The target, a thiamin/hydroxymethyl pyrimidine-binding YkoF putative domain-containing protein from Cellulomonadaceae, poses a problem of mixed chemistry. Its site is largely helical, with small nonpolar side chains lying among acidic, basic and other polar groups. A binder must cover the former without burying the latter unpartnered.

Target sequence: MRARVRSVAVLSGGPLAPPEAPVNPSAPDLAPAPSRPDDRTDHDRTDHDRPDHVRLGVGARLTLHPAADAFVEVIVSSLAAAQATVPQVEVHTDDVSTLLRGGERDVAAFVLACVAHAARITPTGHVVATLALSRGCPGEVGCTLPAGELPAVEPVDLPATGVGASAHWALYPLGTTDAMGPIEAAIATAQRRGTWGGAEHFATRLDGDLADVLGTVVDTWTGVGREVAHVAAHVTVSVGSPSSRAAGAATRGSAL

Starting 90-residue minibinder: MSKSDRELARSILRQAVKIYRLFADDDDEDDDEQIRYAIAAAAGVVDAVFGGDMKELKEEFEEAVKENEAEDADEAEDVLMKFIDEYEDR

The two are predicted to dock like this:
């Protein structure tokens, strides 16, 4: 009974959502996220009193796959630890994935805390996470992208974790006739940060501390958003894999 | 813990029980499993706030639930919240 686990649905029901398509996603029941502590009351508000992440349609879908028999307990404790660390992120778990609503920096911090906790407590040390990021989807409830200048987004400042990560990453600047320009700028950013691991079919390889990998994904997602209003990104993150190129001491030569 | 921290911790424990229900069907309404999920969440909260060893935290919470004879998730939640409130060692 203790070994009985119903949560194959968490793993199988949660392959990464593809980057959110421009087709109207059918999620009209998503509640607006609670806002940050608000020092903007009374000063300059009309229809801008909603949190920026709501007006910009910012959100994420996370799946977490610890390589452990008790994987559901790892998921539950990791979500709990992340929520305690970043309490302002709205979290809703369903049978497919975990929805995260909050500002881009807070979502990044939540994901970092969640994956790092899982990696530390998973007995094998092996965790795979998938993250689908979306900003500016016209069909998102509460998204009211203004005409004109896109808001500035400061880079995330994620603390180093000491946890090595490898990732496959794809960026989707939607609604533009020149997606390659923004994608090439994002790759250049990864190269400057030292996380770029090369082009691999359909995705870019990233390697580094988990904080650096996630920071690259989030900062390029938001950085492209200054010029392209609707941007999605997808990343699969692998930590502690026995086959990792960075985990030489963990390799076992005969297993293929 | 402040009042708002206490409210957050209780919300997190309740979310753990909701996550269990996503995977259970009617014949899997098992109070022991719901309690195990609440314990995992409580250990995650304490680890994030105070630090600790997750295995030891889970064992301490399991013992607290057992000593207080909690038989369902609601009773376990109350026990776990009391243990979290009293956890200072840090």
């Amino acid at each position: 009974m203790r070994a009985r686990v119903r949560s194959v649905a968490v793993l199988s029901g949660g392959p990464l959502a593809p980057p959110e398509a421009p087709v109207n996603p059918s999620a009209p029941d998503l509640a607006p996220a609670p806002s940050r502590p608000d020092d903007r009351t009374d000063h300059d508000r009309t229809d801008h009193d909603r949190p920026d992440h709501v007006r910009l349609g910012v959100g994420a879908r996370l799946t977490l796959h610890p390589a452990a028999d008790a994987f559901v307990e790892v998921i539950v404790s990791s979500l709990a630890a992340a929520q305690a660390t970043v309490p302002q992120v709205e979290v809703h778990t369903d049978d497919v994935s975990t929805l995260l609503r909050g500002g881009e920096r807070d979502v990044a911090a939540f994901v970092l805390a969640c994956v790092a906790h899982a990696a530390r407590i998973t007995p094998t040390g092996h965790v795979v996470a998938t993250l689908a990021l979306s900003r500016g989807c016209p069909g998102e409830v509460g998204c009211t992208l203004p005409a004109g200048e896109l808001p500035a987004v400061e880079p995330v400042d994620l603390p180093a974790t000491g946890v090595g990560a490898s990732a496959h990453w794809a960026l989707y600047p939607l609604g533009t006739t020149d997606a390659m320009g923004p994608i090439e700028a994002a790759i250049a950013t990864a190269q400057r940060r030292g996380t770029w691991g090369g082009a691999e079919h359909f995705a870019t390889r990233l390697d580094g501390d988990l904080a650096d990998v996630l920071g690259t994904v989030v900062d390029t997602w938001t950085g492209v958003g200054r010029e392209v209003a609707h941007v999605a990104a997808h990343v699969t993150v692998s930590v502690g894999s026995p086959s990792s190129r960075a985990a030489g001491a963990a390799t076992r030569g005969s297993a293929l | 813990m402040s009042k708002s921290d206490r409210e957050l911790a209780r919300s997190i424990l309740r979310q753990a029980v909701k996550i269990y229900r996503l995977f259970a069907d009617d014949d899997d309404e098992d109070d022991d499993e719901q309690i195990r999920y609440a314990i995992a969440a409580a250990a995650g909260v304490v680890d994030a706030v105070f630090g600790g060893d997750m295995k030891e935290l889970k064992e301490e919470f399991e013992e607290a639930v057992k000593e207080n004879e909690a038989e369902d998730a609601d009773e376990a939640e109350d026990v776990l919240m009391k243990f979290i409130d009293e956890y200072e060692d840090r």

All structures here are computed, and every verdict on binding is a prediction drawn from the modeled interface, not a measurement.

At the start, the binder's helix 1 lies against target Val76, Ala80, Gln83, Ala84, Pro87, Thr93 and Asp94. Helix 2 adds nonpolar contacts and forms salt bridges from Arg36 to target Glu73 and from Asp47 to target Arg120. Helix 3 reaches target Glu73, His117 and Ile121. Each mutant is made from the incumbent, the best design so far, and compared with it.

## Mutant 1

What does A40E + D47V do in helix 2?

Prediction: The mutant scores far below the incumbent, with no reliable pose. Binder Ala40 sat against target Glu73, so glutamate would bring like charges together. Valine cannot reproduce Asp47's salt bridge to target Arg120 or its hydrogen bond to target His117. Either replacement could be responsible.

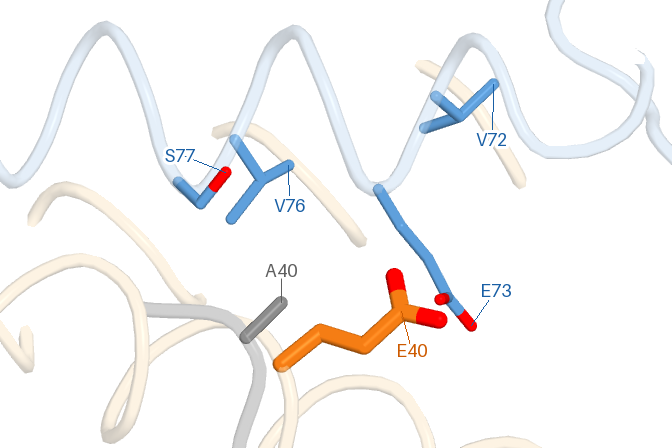
A40E on the earlier pose near target Val72, Glu73, Val76 and Ser77, with the old side chain gray, the new orange and target residues blue. These views use one predicted model apiece and draw its polar contacts as dashes; some don't hold up in repeat predictions, and the text doesn't count them.

## Mutant 2

How does D5L + Q34A, in helices 1 and 2, compare?

Prediction: It comes out ahead and becomes the incumbent. Neither position holds a steady target contact before or after, so the contacts do not explain the gain. Leucine and alanine both suit helices and may steady the binder's fold.

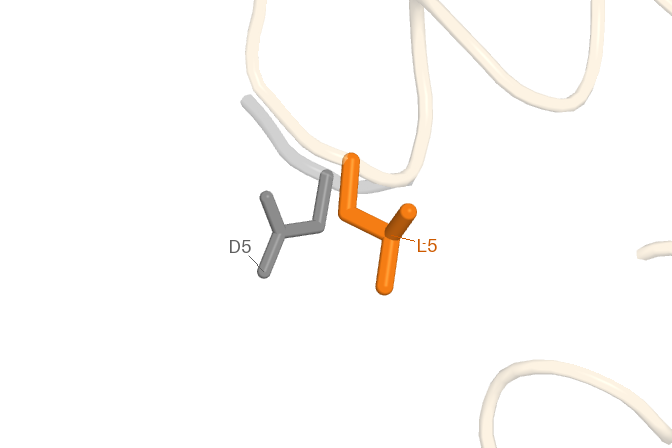
D5L, with no target residue near enough to draw.

## Mutant 3

Where does F23Y + V65A, in helices 1 and 3, rank?

Prediction: Much lower. Position 23 gains a hydroxyl and position 65 loses nonpolar bulk, but neither engages the target steadily in either design. Disturbed packing within the binder is possible, though the contacts offer no explanation.

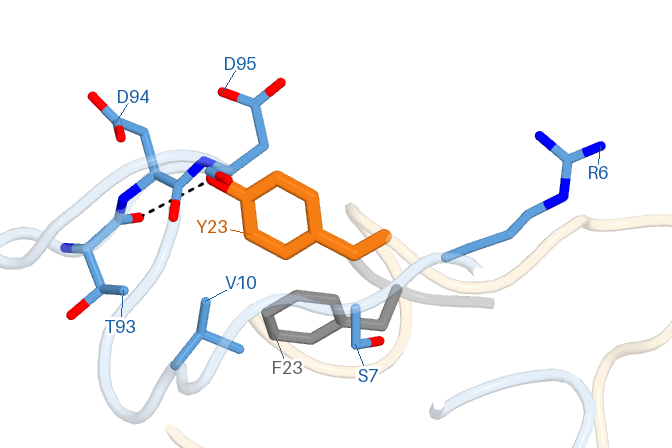
F23Y in the new pose, near target Thr93, Asp94 and Asp95.

## Mutant 4

What follows from A16E + L22Q in helix 1?

Prediction: The calculation strongly disfavors it and settles on no dependable pose. Binder Ala16 grazed target Val76, while Leu22 rested on target Thr93 and Asp94. Both replacements put polar groups where hydrocarbon met the target, and a carboxylate beside valine could be costly to strip of water.

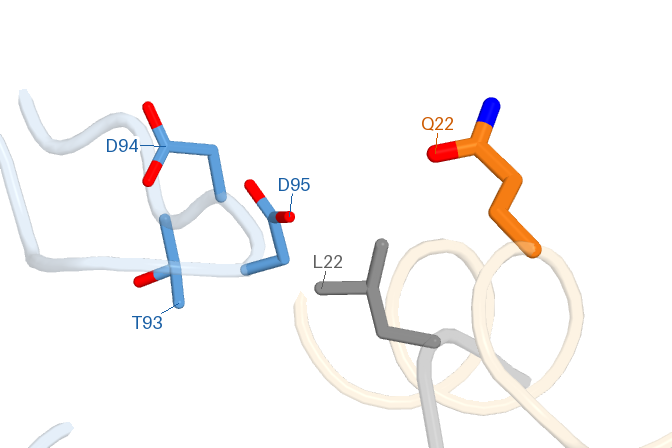
L22Q on the earlier pose, near target Thr93, Asp94 and Asp95.

## Mutant 5

How does I19T + A40E fare?

Prediction: It falls well behind. Binder Ile19 covered target Val76 and Thr93, whereas the shorter threonine only brushes Thr93. Glu40 presses against target Glu73 and Val76 more than alanine did, and binder Lys58 loses its salt bridge to Glu73. Closer contact probably helps little when it joins acid to acid, although the lost nonpolar cover may also count.

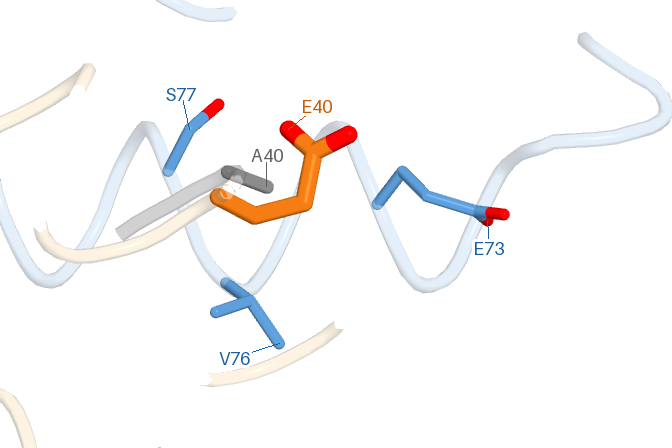
A40E beside target Glu73, Val76 and Ser77.

## Mutant 6

What is expected of F23Y + A40K?

Prediction: It ranks far lower, and its placement is uncertain. Binder Ala40 lightly touched target Glu73, Val76 and Ser77. Lysine complements the acid in charge, yet, like glutamate, may be too long for this space. That remains an inference, since F23Y, at a position previously without steady contact, also appeared in mutant 3.

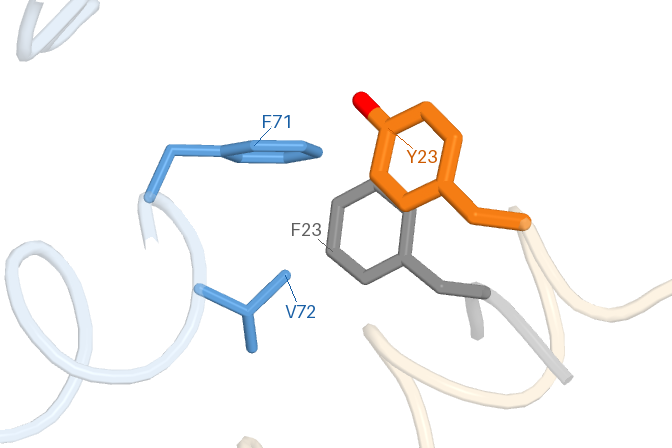
F23Y with target Phe71 and Val72.

## Mutant 7

What happens with R36W + Y37E in helix 2?

Prediction: The mutant scores well below the incumbent and has no trustworthy pose. Tryptophan cannot supply binder Arg36's salt bridge to target Glu73. Glutamate removes the Tyr37 ring that lay on target Val72 and adds negative charge near Glu73. Both plausibly mismatch the site.

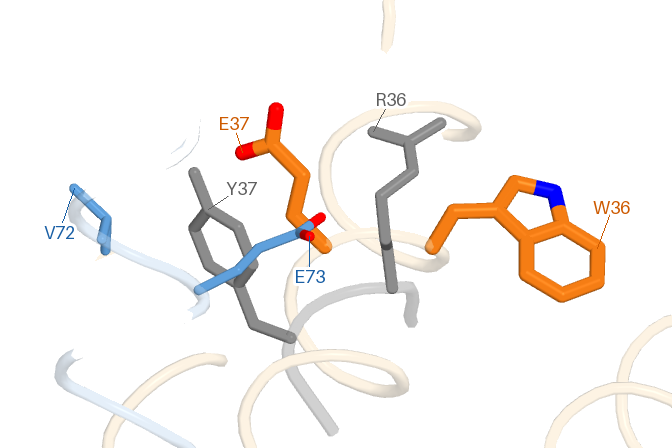
R36W + Y37E on the earlier pose, beside target Val72 and Glu73.

## Mutant 8

How does the calculation treat I12Y + A41E?

Prediction: It is heavily disfavored, with no convincing pose. Binder Ile12 fitted against target Ala80, Gln83 and Ala84, and Ala41 skimmed target Val76 and Ala80. These target alanines suggest a close approach between helices, which a broad ring or a charged side chain could obstruct.

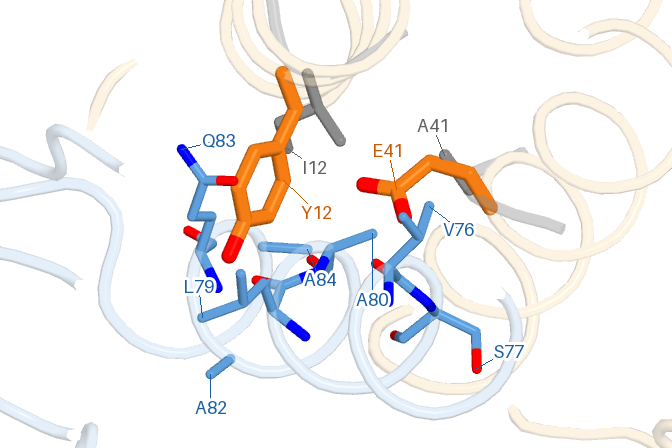
I12Y + A41E on the earlier pose, near target Val76, Ala80, Gln83 and Ala84.

## Mutant 9

Where does A43V + V49L, both in helix 2, stand?

Prediction: It ranks higher and takes over as incumbent, retaining D5L + Q34A. Binder Val43 lightly meets target Ser77 and His117, where alanine had no steady contact. Leu49, like the valine before it, only skims target Ala84.

The larger changes lie elsewhere. Binder Ala40 now rests on target Val76, and the backbones of Ala40 and Gly44 hydrogen-bond to target Ser77. Meanwhile binder Ile19, Leu22 and Met54 lose their packing with target Val76, Asp94 and His117, respectively. The added nonpolar bulk may seat helix 2 better, but neither replacement can be credited alone.

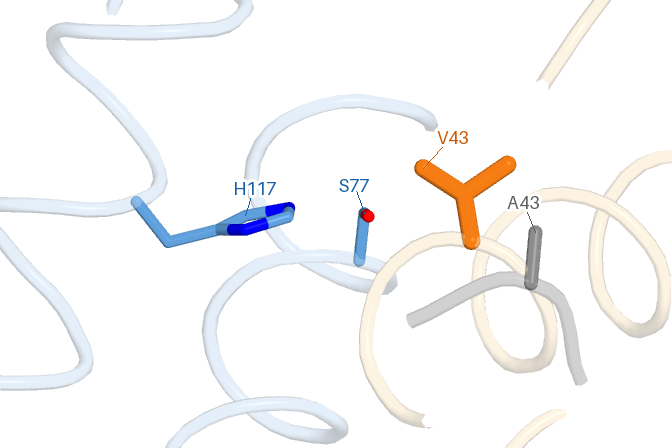
A43V beside target Ser77 and His117.

## Mutant 10

What comes of L22V + V65A?

Prediction: It lands far behind. Binder Leu22 grazed target Thr93, while Val22 lies on target Asp95 in a shifted pose. Binder Tyr20 picks up target Val72, but Ala48 leaves target Ala84. Position 65 still makes no steady contact, so any effect there is probably indirect.

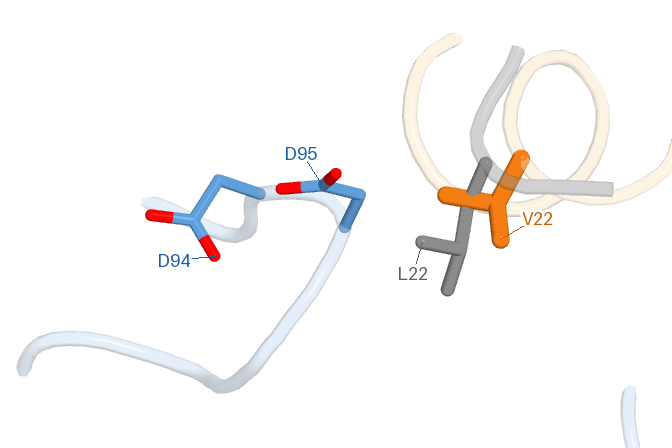
L22V in the new pose, near target Asp94 and Asp95.

## Mutant 11

How does A40E + D47V fare on the present incumbent?

Prediction: It scores far lower here too. Where binder Ala40 nestled against target Glu73, Val76 and Ser77, Glu40 brings its charge close to Glu73. Val47 only brushes target Ser77, His117 and Ile121, giving up aspartate's bonds to His117 and Arg120.

The pose moves, and although binder Ile19 and Tyr20 gain contacts, Arg36 loses its salt bridge to target Glu73 and Phe23 leaves target Asp95. Charge pairing appears to suffer at both ends of the contact.

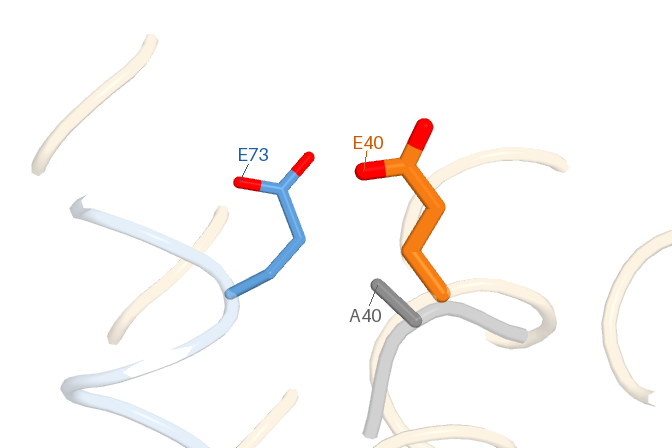
A40E in the new pose, beside target Glu73.

## Mutant 12

What is the effect of F23Y + A41G?

Prediction: The mutant ranks lower, though not drastically. In this incumbent, binder Phe23 lies against target Asp94 and Asp95, whereas tyrosine finds no steady partner. Gly41 keeps alanine's slight contact with target Val76 and Ala80 but not Ser77. The pose shifts, returning binder Ile19 to Val76. The extra hydroxyl or glycine's tendency to loosen helices could be the cause.

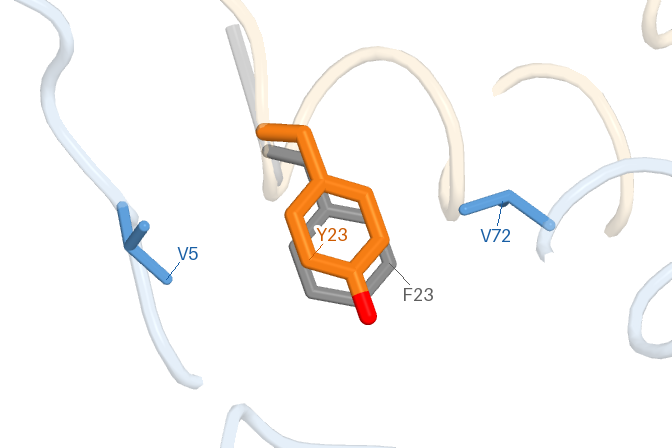
F23Y in the new pose, with target Val5 and Val72.

## Mutant 13

How is Y37I + V43L judged?

Prediction: It is strongly disfavored. Binder Tyr37 covered target Val72 and Val76, and Val43 grazed target Ser77 and His117, but neither new side chain holds a steady contact. In the altered pose, binder Ile19 and Phe23 take over those target valines, while Arg36 and Ala40 lose packing. Shape seems to matter here as well as nonpolar character.

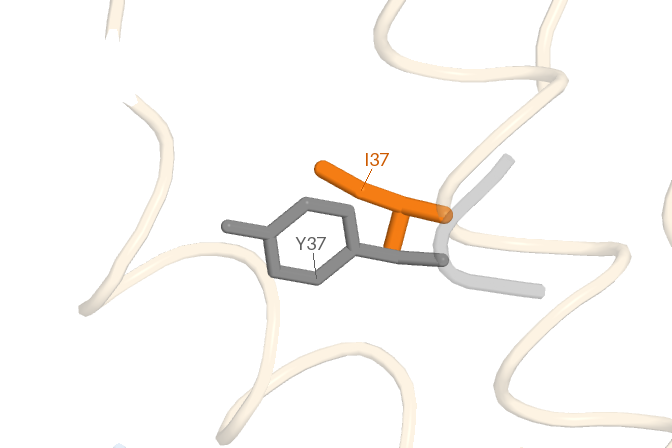
Y37I in the new pose, with no target residue within drawing range.

## Mutant 14

What does K18Y + G44N do?

Prediction: It comes out far behind. Binder Tyr18 merely brushes target Thr93, where lysine had no steady contact. Asn44 grazes target Ser77 and Ala80 without glycine's backbone hydrogen bond to Ser77. The binder shifts, Arg36 and Ala40 no longer press on target Glu73, and Phe23 leaves target Asp95. A side chain at 44 may wedge the helices apart.

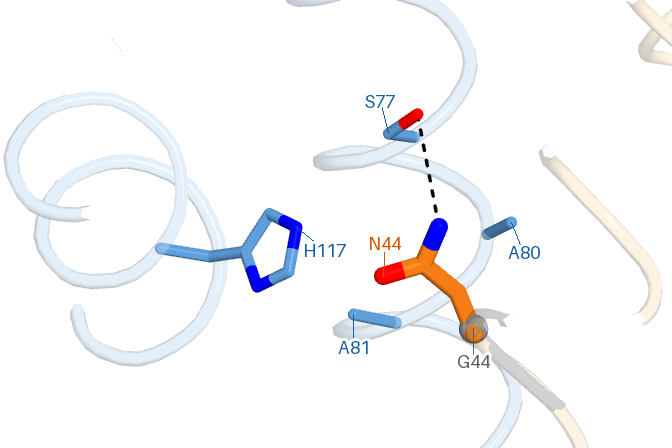
G44N in the new pose, near target Ser77, Ala80, Ala81 and His117.

## Mutant 15

Where does Q15K + L22V, in helix 1, place?

Prediction: Well below the incumbent. Binder Gln15 hydrogen-bonded to target Gln83, but lysine, which can only donate such bonds, just skims target Gln83 and Val91. Val22 trades leucine's light touch on target Thr93 for Asp94 and Asp95. As in mutant 10, the pose shifts and binder Ala48 leaves target Ala84, hinting that L22V contributes.

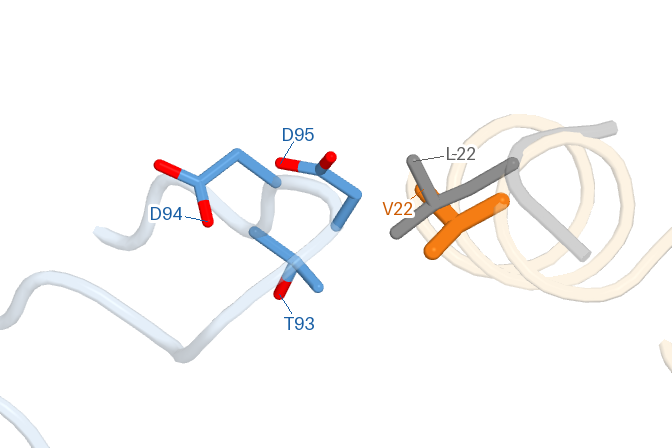
L22V in the new pose, near target Thr93, Asp94 and Asp95.

## Mutant 16

How does S11F + G44T compare?

Prediction: It ranks much lower, without a credible pose. Binder Ser11 had no steady target contact, while Gly44's backbone bonded to target Ser77. Threonine, like asparagine, adds bulk at that close approach, although the new phenylalanine may share the blame.

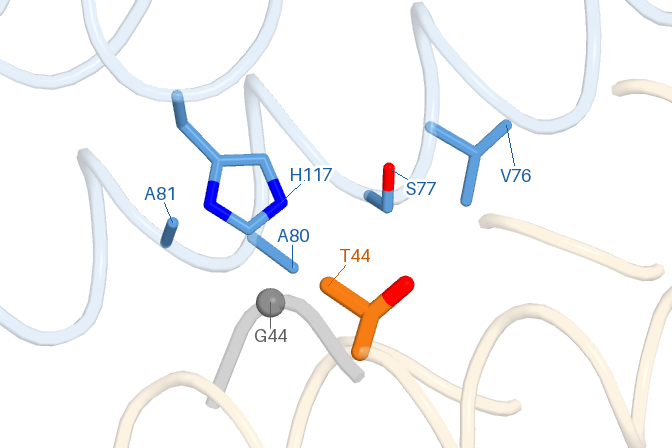
G44T near target Ser77, Ala80, Ala81 and His117.

## Mutant 17

What results from Q15W + I19D?

Prediction: The calculation strongly disfavors it and leaves its pose unresolved. Tryptophan replaces the binder amide that bonded to target Gln83 with a bulky ring system. Aspartate puts a charge where Ile19 lightly met target Leu79 and Thr93, which, like threonine earlier, probably suits this partly nonpolar patch poorly.

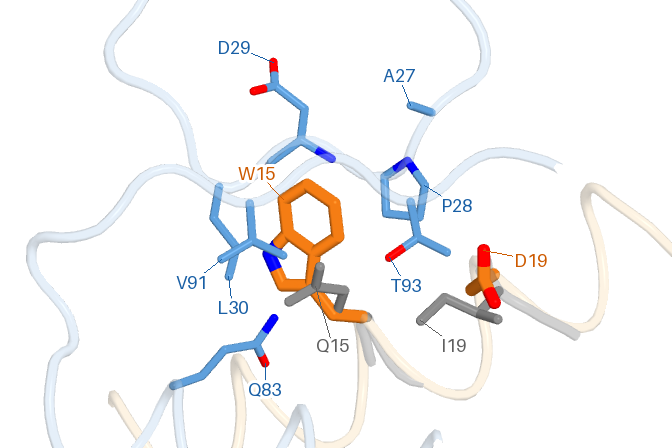
Q15W + I19D on the earlier pose, near target Gln83, Val91 and Thr93.

## What the target wants

The best design is mutant 9, carrying D5L + Q34A + A43V + V49L. It ranks above the start and has a confidently predicted interface.

Final sequence: MSKSLRELARSILRQAVKIYRLFADDDDEDDDEAIRYAIAAAVGVVDALFGGDMKELKEEFEEAVKENEAEDADEAEDVLMKFIDEYEDR

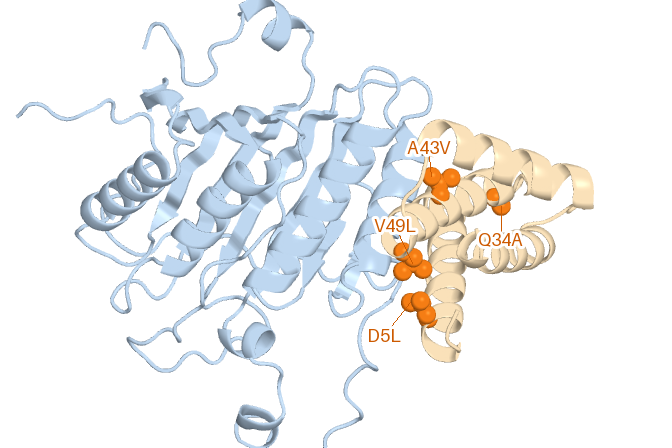
The final complex, with the target pale blue, the binder pale orange and side chains changed from the start as orange spheres.

Because replacements came in pairs, preferences at single positions are inferences. The predictions favor small residues along the middle of helix 2: Ala40 and Gly44 at target Ser77, and Ala48 at target Ala81 and Ala84. Around them, they favor complementary polar groups: Arg36 and Lys58 for target Glu73, Asp47 for target His117 and Arg120, and Gln15 for target Gln83.

Nonpolar and aromatic side chains complete the modeled interface. Leu8 meets target Pro87, Ile12 covers target Ala80, Gln83 and Ala84, Phe23 lies on target Asp94 and Asp95, Tyr37 spans target Val72 and Val76, and Met54 reaches target Ile121. The Val43 and Leu49 pair is favored at the margins.

The predictions argue against long charged side chains at binder position 40, added bulk at 44, acids facing nonpolar patches and loss of the salt bridges. Even residues with little or no target contact, such as binder Leu22 and Val65, are best shortened with caution.